Design review of a helical minibinder against a DUF2147 domain-containing protein

The target was a DUF2147 domain-containing protein from Gammaproteobacteria, possibly a single domain of the full protein.

Target sequence: MKLLLRMTITLGLLVSSPALLAADLNGLWKNDEQAIWINIQFDGDSATGTVARDDADPAAVGALILKEVVADSEAWHGQIYAKKLGAFKAAELTLTSSDQLTILVKMGLFSKSVGWTRVTALPAD

The site combined strand residues, including the target's Lys89, Val105, Met107, Phe110, Ser111, Lys112 and Trp116, with the loop residues Lys84, Leu85, Gly108 and Leu109. It offered greasy side chains flanked by positively charged lysines. The binder was a 65-residue protein with three helices.

Starting binder sequence: SYTIEDIKKAAEEVPGENEELTRMAERLLRKARRYEEDEDDEELEREIERDFADLSEKADELLGV

Predicted structure:
Amino acid sequence: MKLLLRMTITLGLLVSSPALLAADLNGLWKNDEQAIWINIQFDGDSATGTVARDDADPAAVGALILKEVVADSEAWHGQIYAKKLGAFKAAELTLTSSDQLTILVKMGLFSKSVGWTRVTALPAD
Amino acid sequence: SYTIEDIKKAAEEVPGENEELTRMAERLLRKARRYEEDEDDEELEREIERDFADLSEKADELLGV
Repeated sequence: MKLLLRMTITLGLLVSSPALLAADLNGLWKNDEQAIWINIQFDGDSATGTVARDDADPAAVGALILKEVVADSEAWHGQIYAKKLGAFKAAELTLTSSDQLTILVKMGLFSKSVGWTRVTALPAD
Repeated sequence: SYTIEDIKKAAEEVPGENEELTRMAERLLRKARRYEEDEDDEELEREIERDFADLSEKADELLGV
């Protein structure tokens, strides 16, 4: 009877390290709906994002698209450039998996959720 | 559903950065203010609901990245 109690405790310690699963926004991300790729890079406690590729607007490469991205609980908050509005808007970034990012863009009572998928390289032309 | 106050707030918070979105918001605000003067106007209520849906769809399009 005492042996079964010790095995149960060991399993509980391996399951949850949210910081290990959700820690890293760094890297290359592809918009799930459009041919746009962004590179997210932390500098200390905050991140920026720049356009790595945009097939509809090749001149956009290098443009700032995310700024002031900081961790808050299980998410990140920052500002994203809404190109069709020509303005930065409040954003909430959430990792739904190690390779899936959701960015919620806010404008007053209106909002839009956009999915992004981690990639290791830009596609070949 | 949204209250008339929610609809007015949504329209008032539309930024001036997009002229079409601004015109849609201004039209919606005028109808919402008229509705507050006669809250039994069922045709105006339906117009407001339609205009708010149109504004919401346009905002969703413009918030795409």

All structures and binding outcomes described here were computed, and none was measured. Each mutant was made from the best design up to that point, called the reference, and compared with it. Substitutions always refer to the binder.

The I4L+E61Y mutant was predicted to bind about as well as the starting design. Position 4, in the first helix, had no lasting contact with the target as either isoleucine or leucine. In the third helix, Glu61 had only grazed the target's Lys84, whereas Tyr61 rested against it. An aromatic ring can lie along a lysine's hydrocarbon stem, but the closer contact brought no evident gain here, and neither substitution was kept.

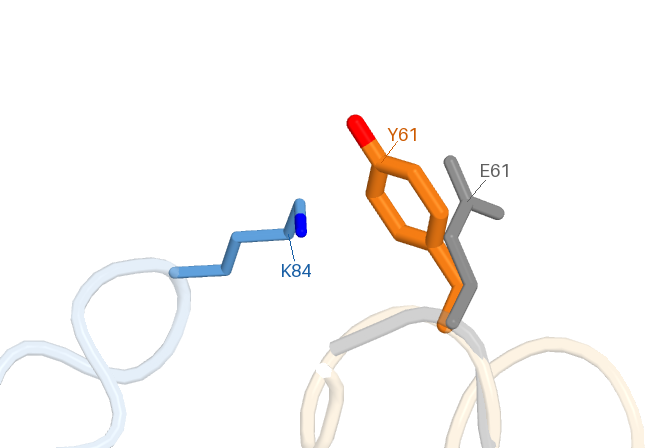
E61Y beside the target's Lys84, with the old side chain in gray, the new one in orange and target residues in blue. Only one of the repeated predictions is pictured each time, with dashes for its possible hydrogen bonds; some don't hold up in repeat predictions, and the text doesn't count them.

S56A left predicted affinity essentially unchanged. Ser56, in the third helix, lay against the target's Phe110, and alanine did the same. The hydroxyl therefore seemed dispensable, with either small side chain fitting beside the ring. The reference kept its serine.

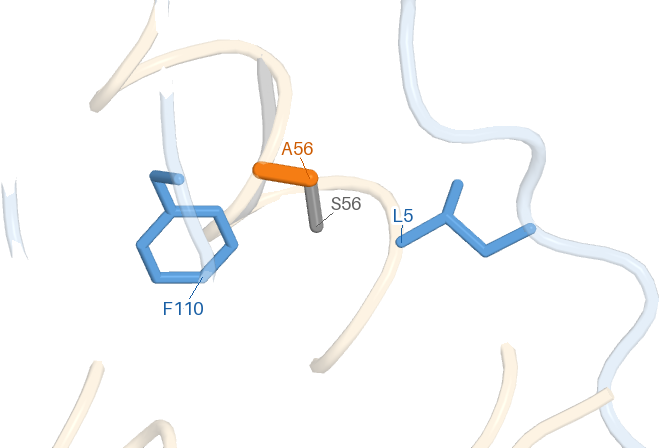
S56A with the target's Leu5 and Phe110, the old binder overlaid on the new pose.

With A10D+D60E, predicted affinity decreased. Asp10 still met the target's Leu109 and Phe110, as Ala10 had from the first helix, but it set a carboxylate against nonpolar side chains. In the third helix, the longer Glu60 lost the salt bridge that Asp60 had made with the target's Lys112, and only brushed that residue and Ser111. Either change could have been costly, and both were discarded.

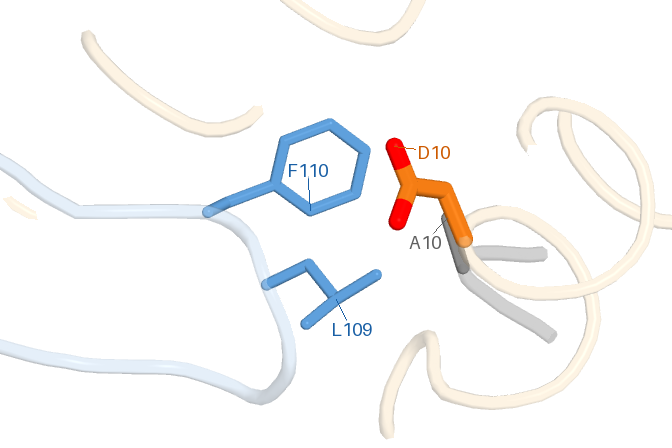
A10D next to the target's Leu109 and Phe110.

D6I+I48V was predicted to strengthen binding, and became the reference. Position 6, in the first helix, made only glancing contact with the target's Leu109 before and after, while position 48, in the third helix, had no persistent target contact. Removing a charge near a leucine may have helped, as may altered packing within the binder, but the contacts did not explain the gain or assign it to either substitution.

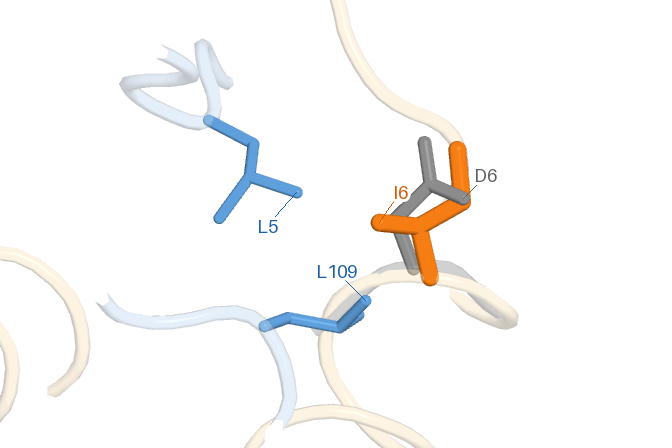
D6I with the target's Leu5 and Leu109, the old binder overlaid on the new pose.

For K9Y+A10I, predicted affinity was lower. Tyr9 leaned on the target's Leu109 as Lys9 had. Ile10 kept alanine's contacts with Leu109 and Phe110 and also reached the target's Met7, but the binder's Phe52 lost touch with Phe110. The added bulk on the first helix may have disturbed the fit around that ring. The pair was dropped.

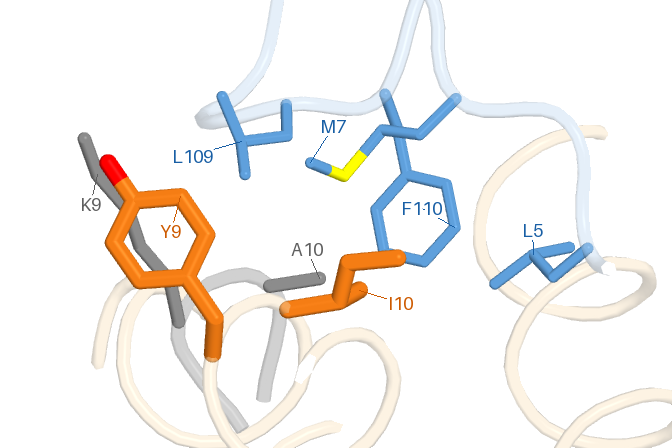
K9Y and A10I among the target's Leu5, Met7, Leu109 and Phe110.

The E13P+L55I mutant was predicted to bind far worse, and no reliable bound arrangement emerged. Glu13 had sat lightly against the target's Gly108 and Leu109, and Leu55 against Phe110. Proline lacks the backbone hydrogen that a helix normally uses, so it may have distorted the first helix. Isoleucine branches closer to the backbone than leucine and may have fitted poorly in the third. Neither was retained.

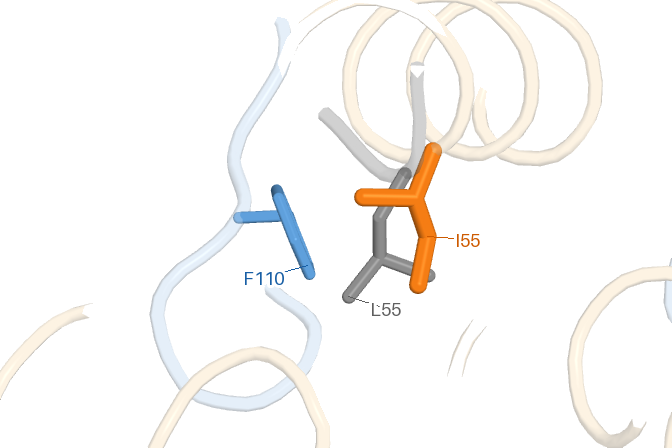
L55I beside the target's Phe110.

Y2P+K9E made no appreciable difference to predicted affinity, so the reference stood. Position 2, in the binder's opening loop, formed no stable target contact with either residue. Glu9 lay against the target's Leu109 just as Lys9 had. Since the charge was reversed without evident cost, this contact probably relied on the hydrocarbon portion that both side chains share.

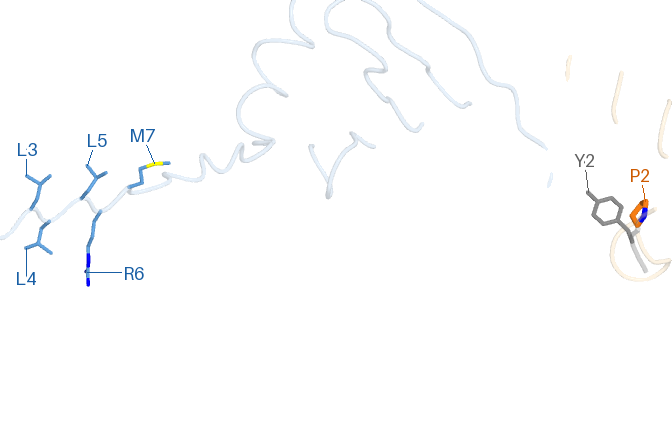
Y2P with the target's Leu3, Leu4, Leu5, Arg6 and Met7.

After I6T+A59K, predicted affinity fell sharply, and the binder could not be placed with confidence. Ile6 had been marginal to the target's Leu109, but Ala59, in the third helix, had sat directly against Phe110. A long, charged lysine in that small nonpolar space was the likelier problem, although threonine's share was not separated. The mutant was set aside.

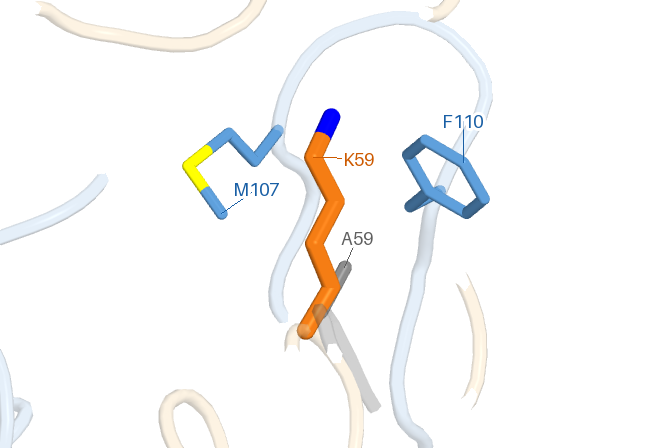
A59K next to the target's Met107 and Phe110.

Predicted affinity increased with E61Y+G64S, and both substitutions were carried forward. Tyr61 again turned a faint contact with the target's Lys84 into a closer one. In the binder's terminal loop, Gly64 had skimmed the target's Lys112, and Ser64 skimmed both Lys84 and Lys112. Serine may have steadied the tail by restricting its backbone. Because E61Y had earlier been neutral alongside I4L, the gain could not simply be credited to tyrosine.

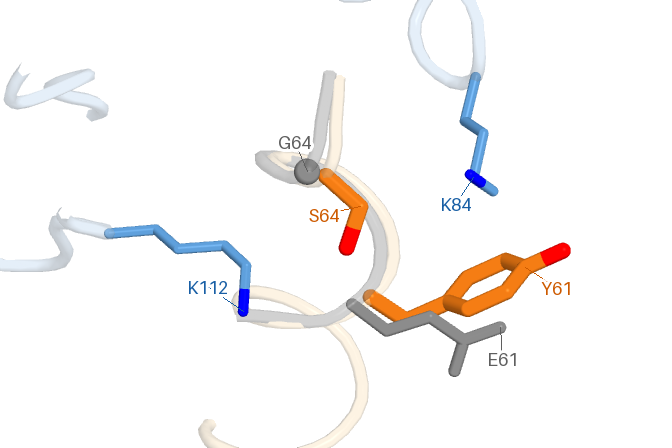
E61Y and G64S with the target's Lys84 and Lys112.

P15F was predicted to bind better and became the new reference. Pro15, in the loop after the first helix, had touched the target's Met107, yet Phe15 had no sustained target contact. The new contacts came from its neighbors: the binder's Val14 settled against Met107, while Glu13 moved against Gly108 and hydrogen-bonded to the backbone of Leu109. The benefit thus seemed indirect, perhaps because removing proline's constraint let the end of the helix seat more closely.

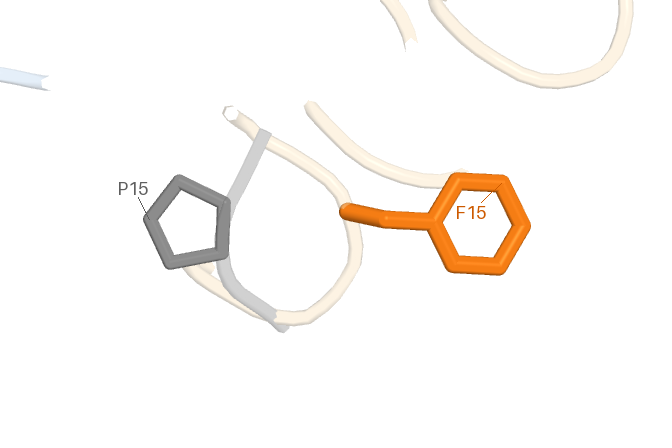
P15F, with the old binder overlaid on the new pose and no target residue near enough to be drawn.

The A10K+L62I mutant had about the same predicted affinity as the reference and was not adopted. Lys10 preserved the contacts with the target's Leu109 and Phe110, possibly using its flexible stem while keeping its charge clear. Ile62, like leucine, met the target's Lys84 and Leu85. The binder's Leu63 gained contact with Val105, and its Ser64 and Val65 formed backbone hydrogen bonds to Lys84 and Asn31, respectively. The binder's Phe52 lost Phe110, however, and these changes may have offset one another.

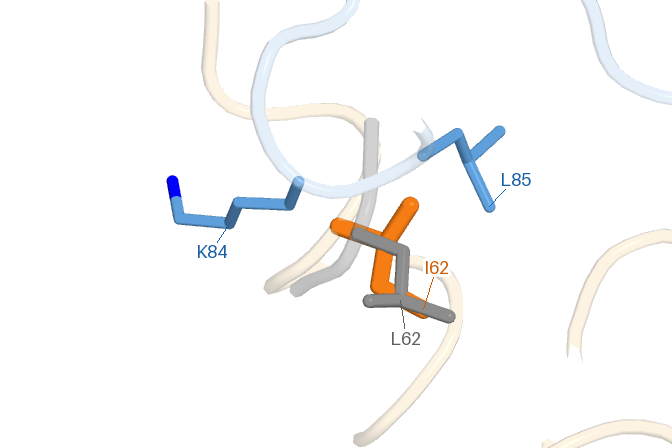
L62I against the target's Lys84 and Leu85.

L63E alone was predicted to weaken binding greatly, leaving no credible model of the complex. Leu63, at the end of the third helix, had nestled among the target's Met107, Phe110, Ser111 and Lys112. Glutamate probably failed because it put a charge into a largely greasy recess, a cost that the nearby lysine apparently could not repay. Leucine stayed.

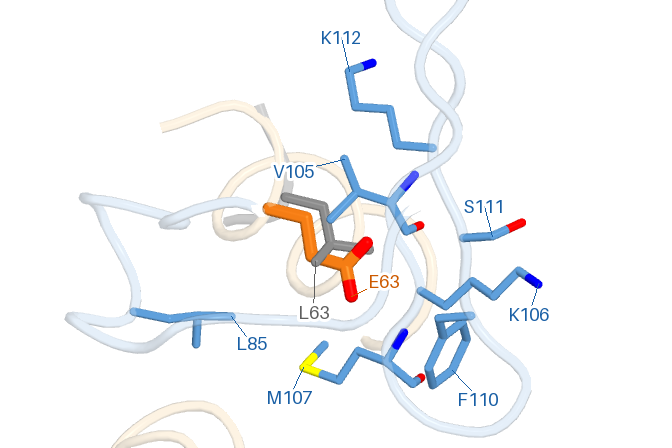
L63E overlaid on the reference pose, with target residues including Val105, Met107, Phe110 and Lys112.

With I6T+V14L, the binder was predicted to bind worse. Thr6 grazed the target's Leu109 as isoleucine had, and Leu14 kept valine's contacts with Met107 and Phe110. The unchanged partners offered no explanation. Leucine may have been too long at the end of the first helix, or position 6 may have preferred a nonpolar residue. Neither substitution went forward.

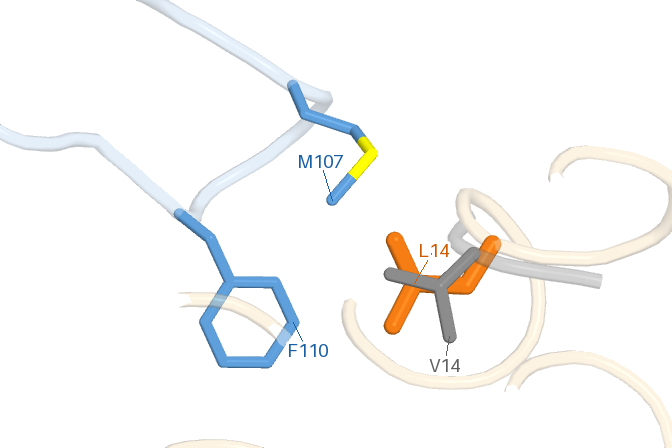
V14L beside the target's Met107 and Phe110.

E17D+L63F caused a large decrease in predicted affinity, with no dependable placement of the binder. Glu17, in the loop between the first two helices, had formed a salt bridge with the target's Lys89 and lain against Met107, and the shorter aspartate may not have reached them. Phenylalanine kept position 63 nonpolar, but its rigid ring may have crowded the recess by Met107 and Phe110. The two effects were not separated, and the pair was rejected.

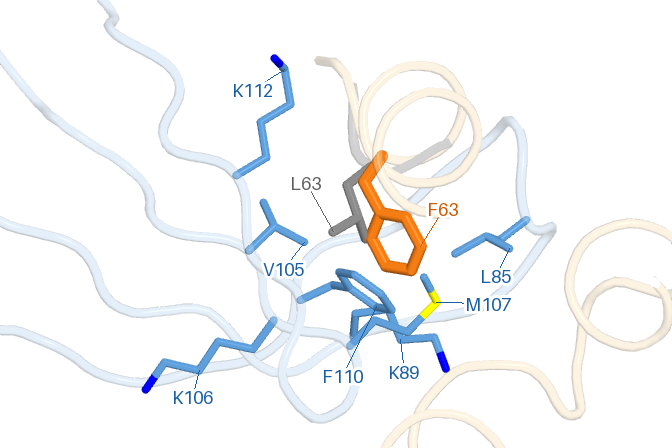
L63F overlaid on the reference pose, with target residues including Leu85, Val105, Met107, Phe110 and Lys112.

The reversion S64G had no clear effect on predicted affinity. In the reference, Ser64 now rested on the target's Lys112, whereas glycine only brushed Lys84 and Lys112. Serine stayed, although its contact seemed to contribute little in this background.

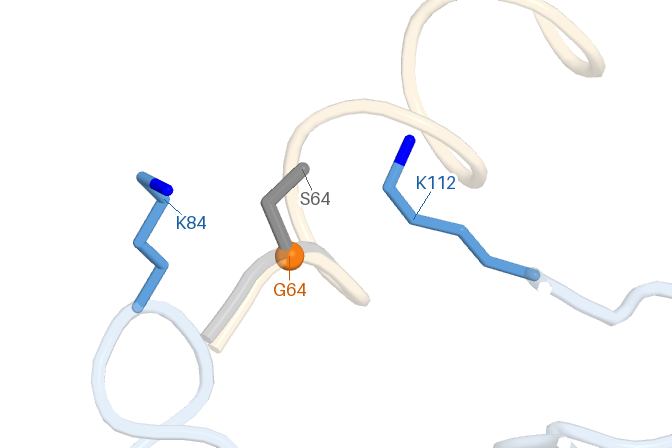
S64G near the target's Lys84 and Lys112.

Predicted affinity was much lower for L21G+D60S, which was discarded. Gly21 gave up the contact that Leu21 had made from the second helix to the target's Met107, and glycine may also have loosened that helix. Ser60 lost the salt bridge to the target's Lys112 and only skimmed it and Ser111. The binder shifted, with its Ile6 and Phe52 meeting Leu109 in place of Lys9 and Ala10, and its Glu13 leaving Gly108. Losing supports on separate helices plausibly let it slide.

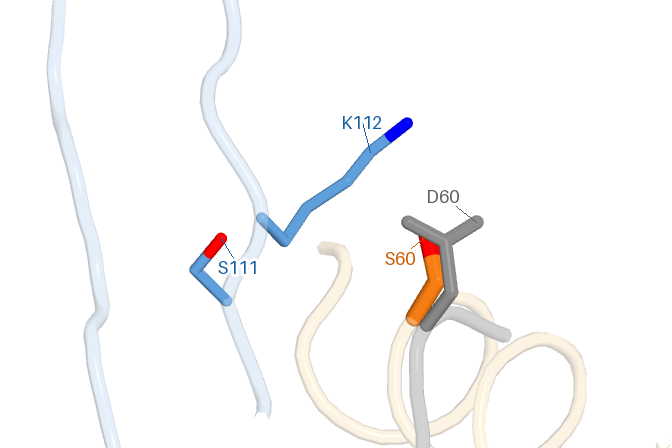
D60S with the target's Ser111 and Lys112.

The single substitution E17W was predicted to weaken binding severely. Tryptophan spread across the target's Leu85, Met107 and Phe110 but could not keep glutamate's salt bridge to Lys89. Meanwhile, the binder's Val14 and Leu21 came away from Met107, and its Ala10 from Leu109. The large ring appeared to make its own contacts at the expense of its neighbors', so Glu17 remained.

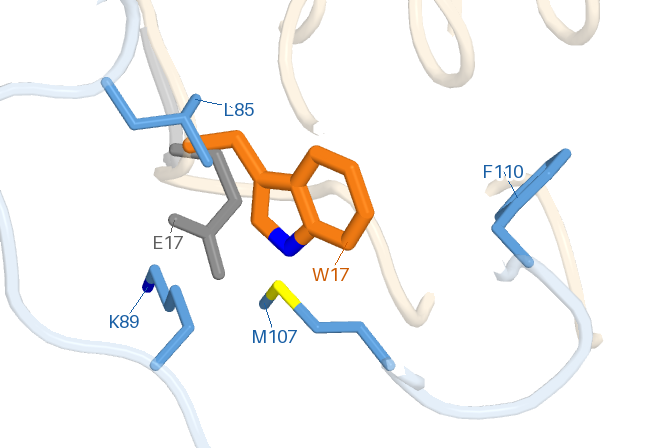
E17W among the target's Leu85, Lys89, Met107 and Phe110.

The double reversion Y61E+S64G was predicted to bind much like the reference, which was retained. The contacts of position 61 with the target's Lys84 and of position 64 with Lys112 both faded to light touches, while the binder's Leu63 picked up Val105. The earlier benefit of tyrosine and serine was therefore not evident once Phe15 was present, suggesting that it was modest or depended on context.

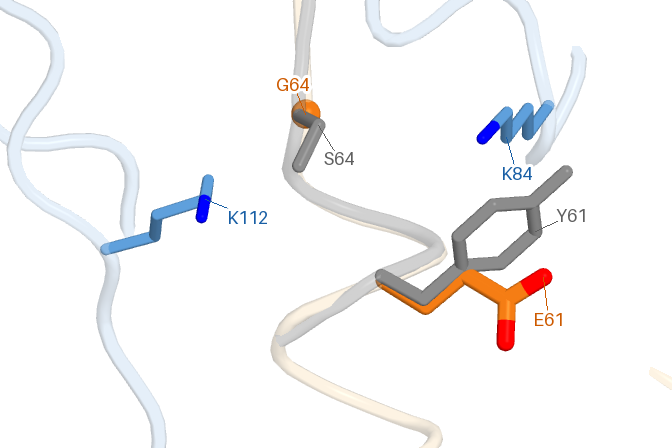
Y61E and S64G with the target's Lys84 and Lys112.

For A10Q+A59Y, predicted affinity decreased steeply. Gln10 kept alanine's partners, added the target's Gly108 and hydrogen-bonded to the backbone of Met107 and Leu109. Tyr59 extended beyond Phe110 to Leu85 and Met107. The binder's Tyr2 and Ile6 also reached Leu109, and its Leu63 reached Val105, but Lys9 lost Leu109 and Glu13 lost both its Gly108 contact and its hydrogen bond. The larger residues probably forced a poorer fit despite their added contacts, and neither was kept.

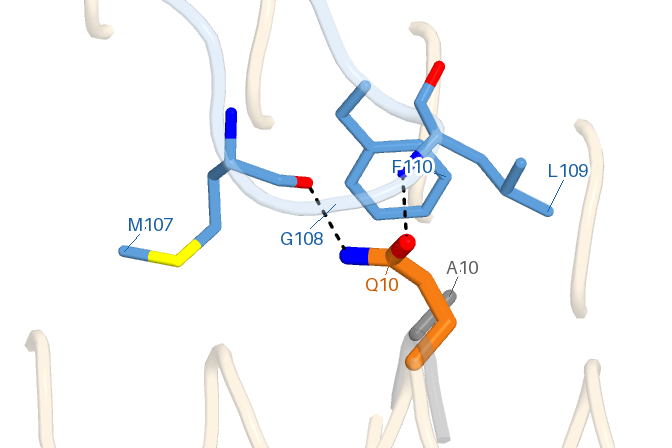
A10Q beside the target's Met107, Gly108, Leu109 and Phe110.

The best design overall carried D6I+P15F+I48V+E61Y+G64S. It was predicted to bind far better than the starting design, and its interface was modelled with confidence.

Final binder sequence: SYTIEIIKKAAEEVFGENEELTRMAERLLRKARRYEEDEDDEELEREVERDFADLSEKADYLLSV

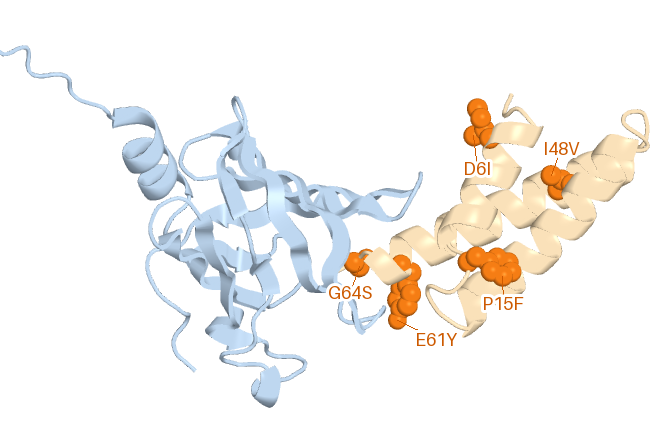
The final complex, with the target in pale blue, the binder in pale orange and side chains that differ from the start as orange spheres.

Taken together, the predictions favored a close, mostly nonpolar fit around the target's Met107, Leu109 and Phe110. The binder surrounded Phe110 with Ala10, Val14, Phe52, Leu55, Ser56, Ala59 and Leu63, and covered Met107 with Val14, Glu17, Leu21 and Leu63. Leucine was favored at position 63 and alanine at 59, while either serine or alanine served at 56. Alanine also suited position 10, though lysine was tolerated alongside L62I.

At the edges, the predictions favored Glu17 paired with the target's Lys89, Asp60 paired with Lys112, and Glu13 hydrogen-bonded to the backbone of Leu109. Replacing proline with phenylalanine at position 15 seemed to help by repositioning its neighbors. Isoleucine at 6 and valine at 48 were favored as a pair, while positions 9, 61, 62 and 64 allowed some latitude.

The clearest things to avoid, both shown by single substitutions, were a negative charge at position 63 and a bulky aromatic in place of Glu17. Paired substitutions also cautioned against large residues at 59, phenylalanine at 63, proline at 13, glycine at 21, and changes in the length or charge of the salt-bridging side chains. Preserving the fit around Met107 and Phe110 served predicted affinity better than adding contacts with larger residues.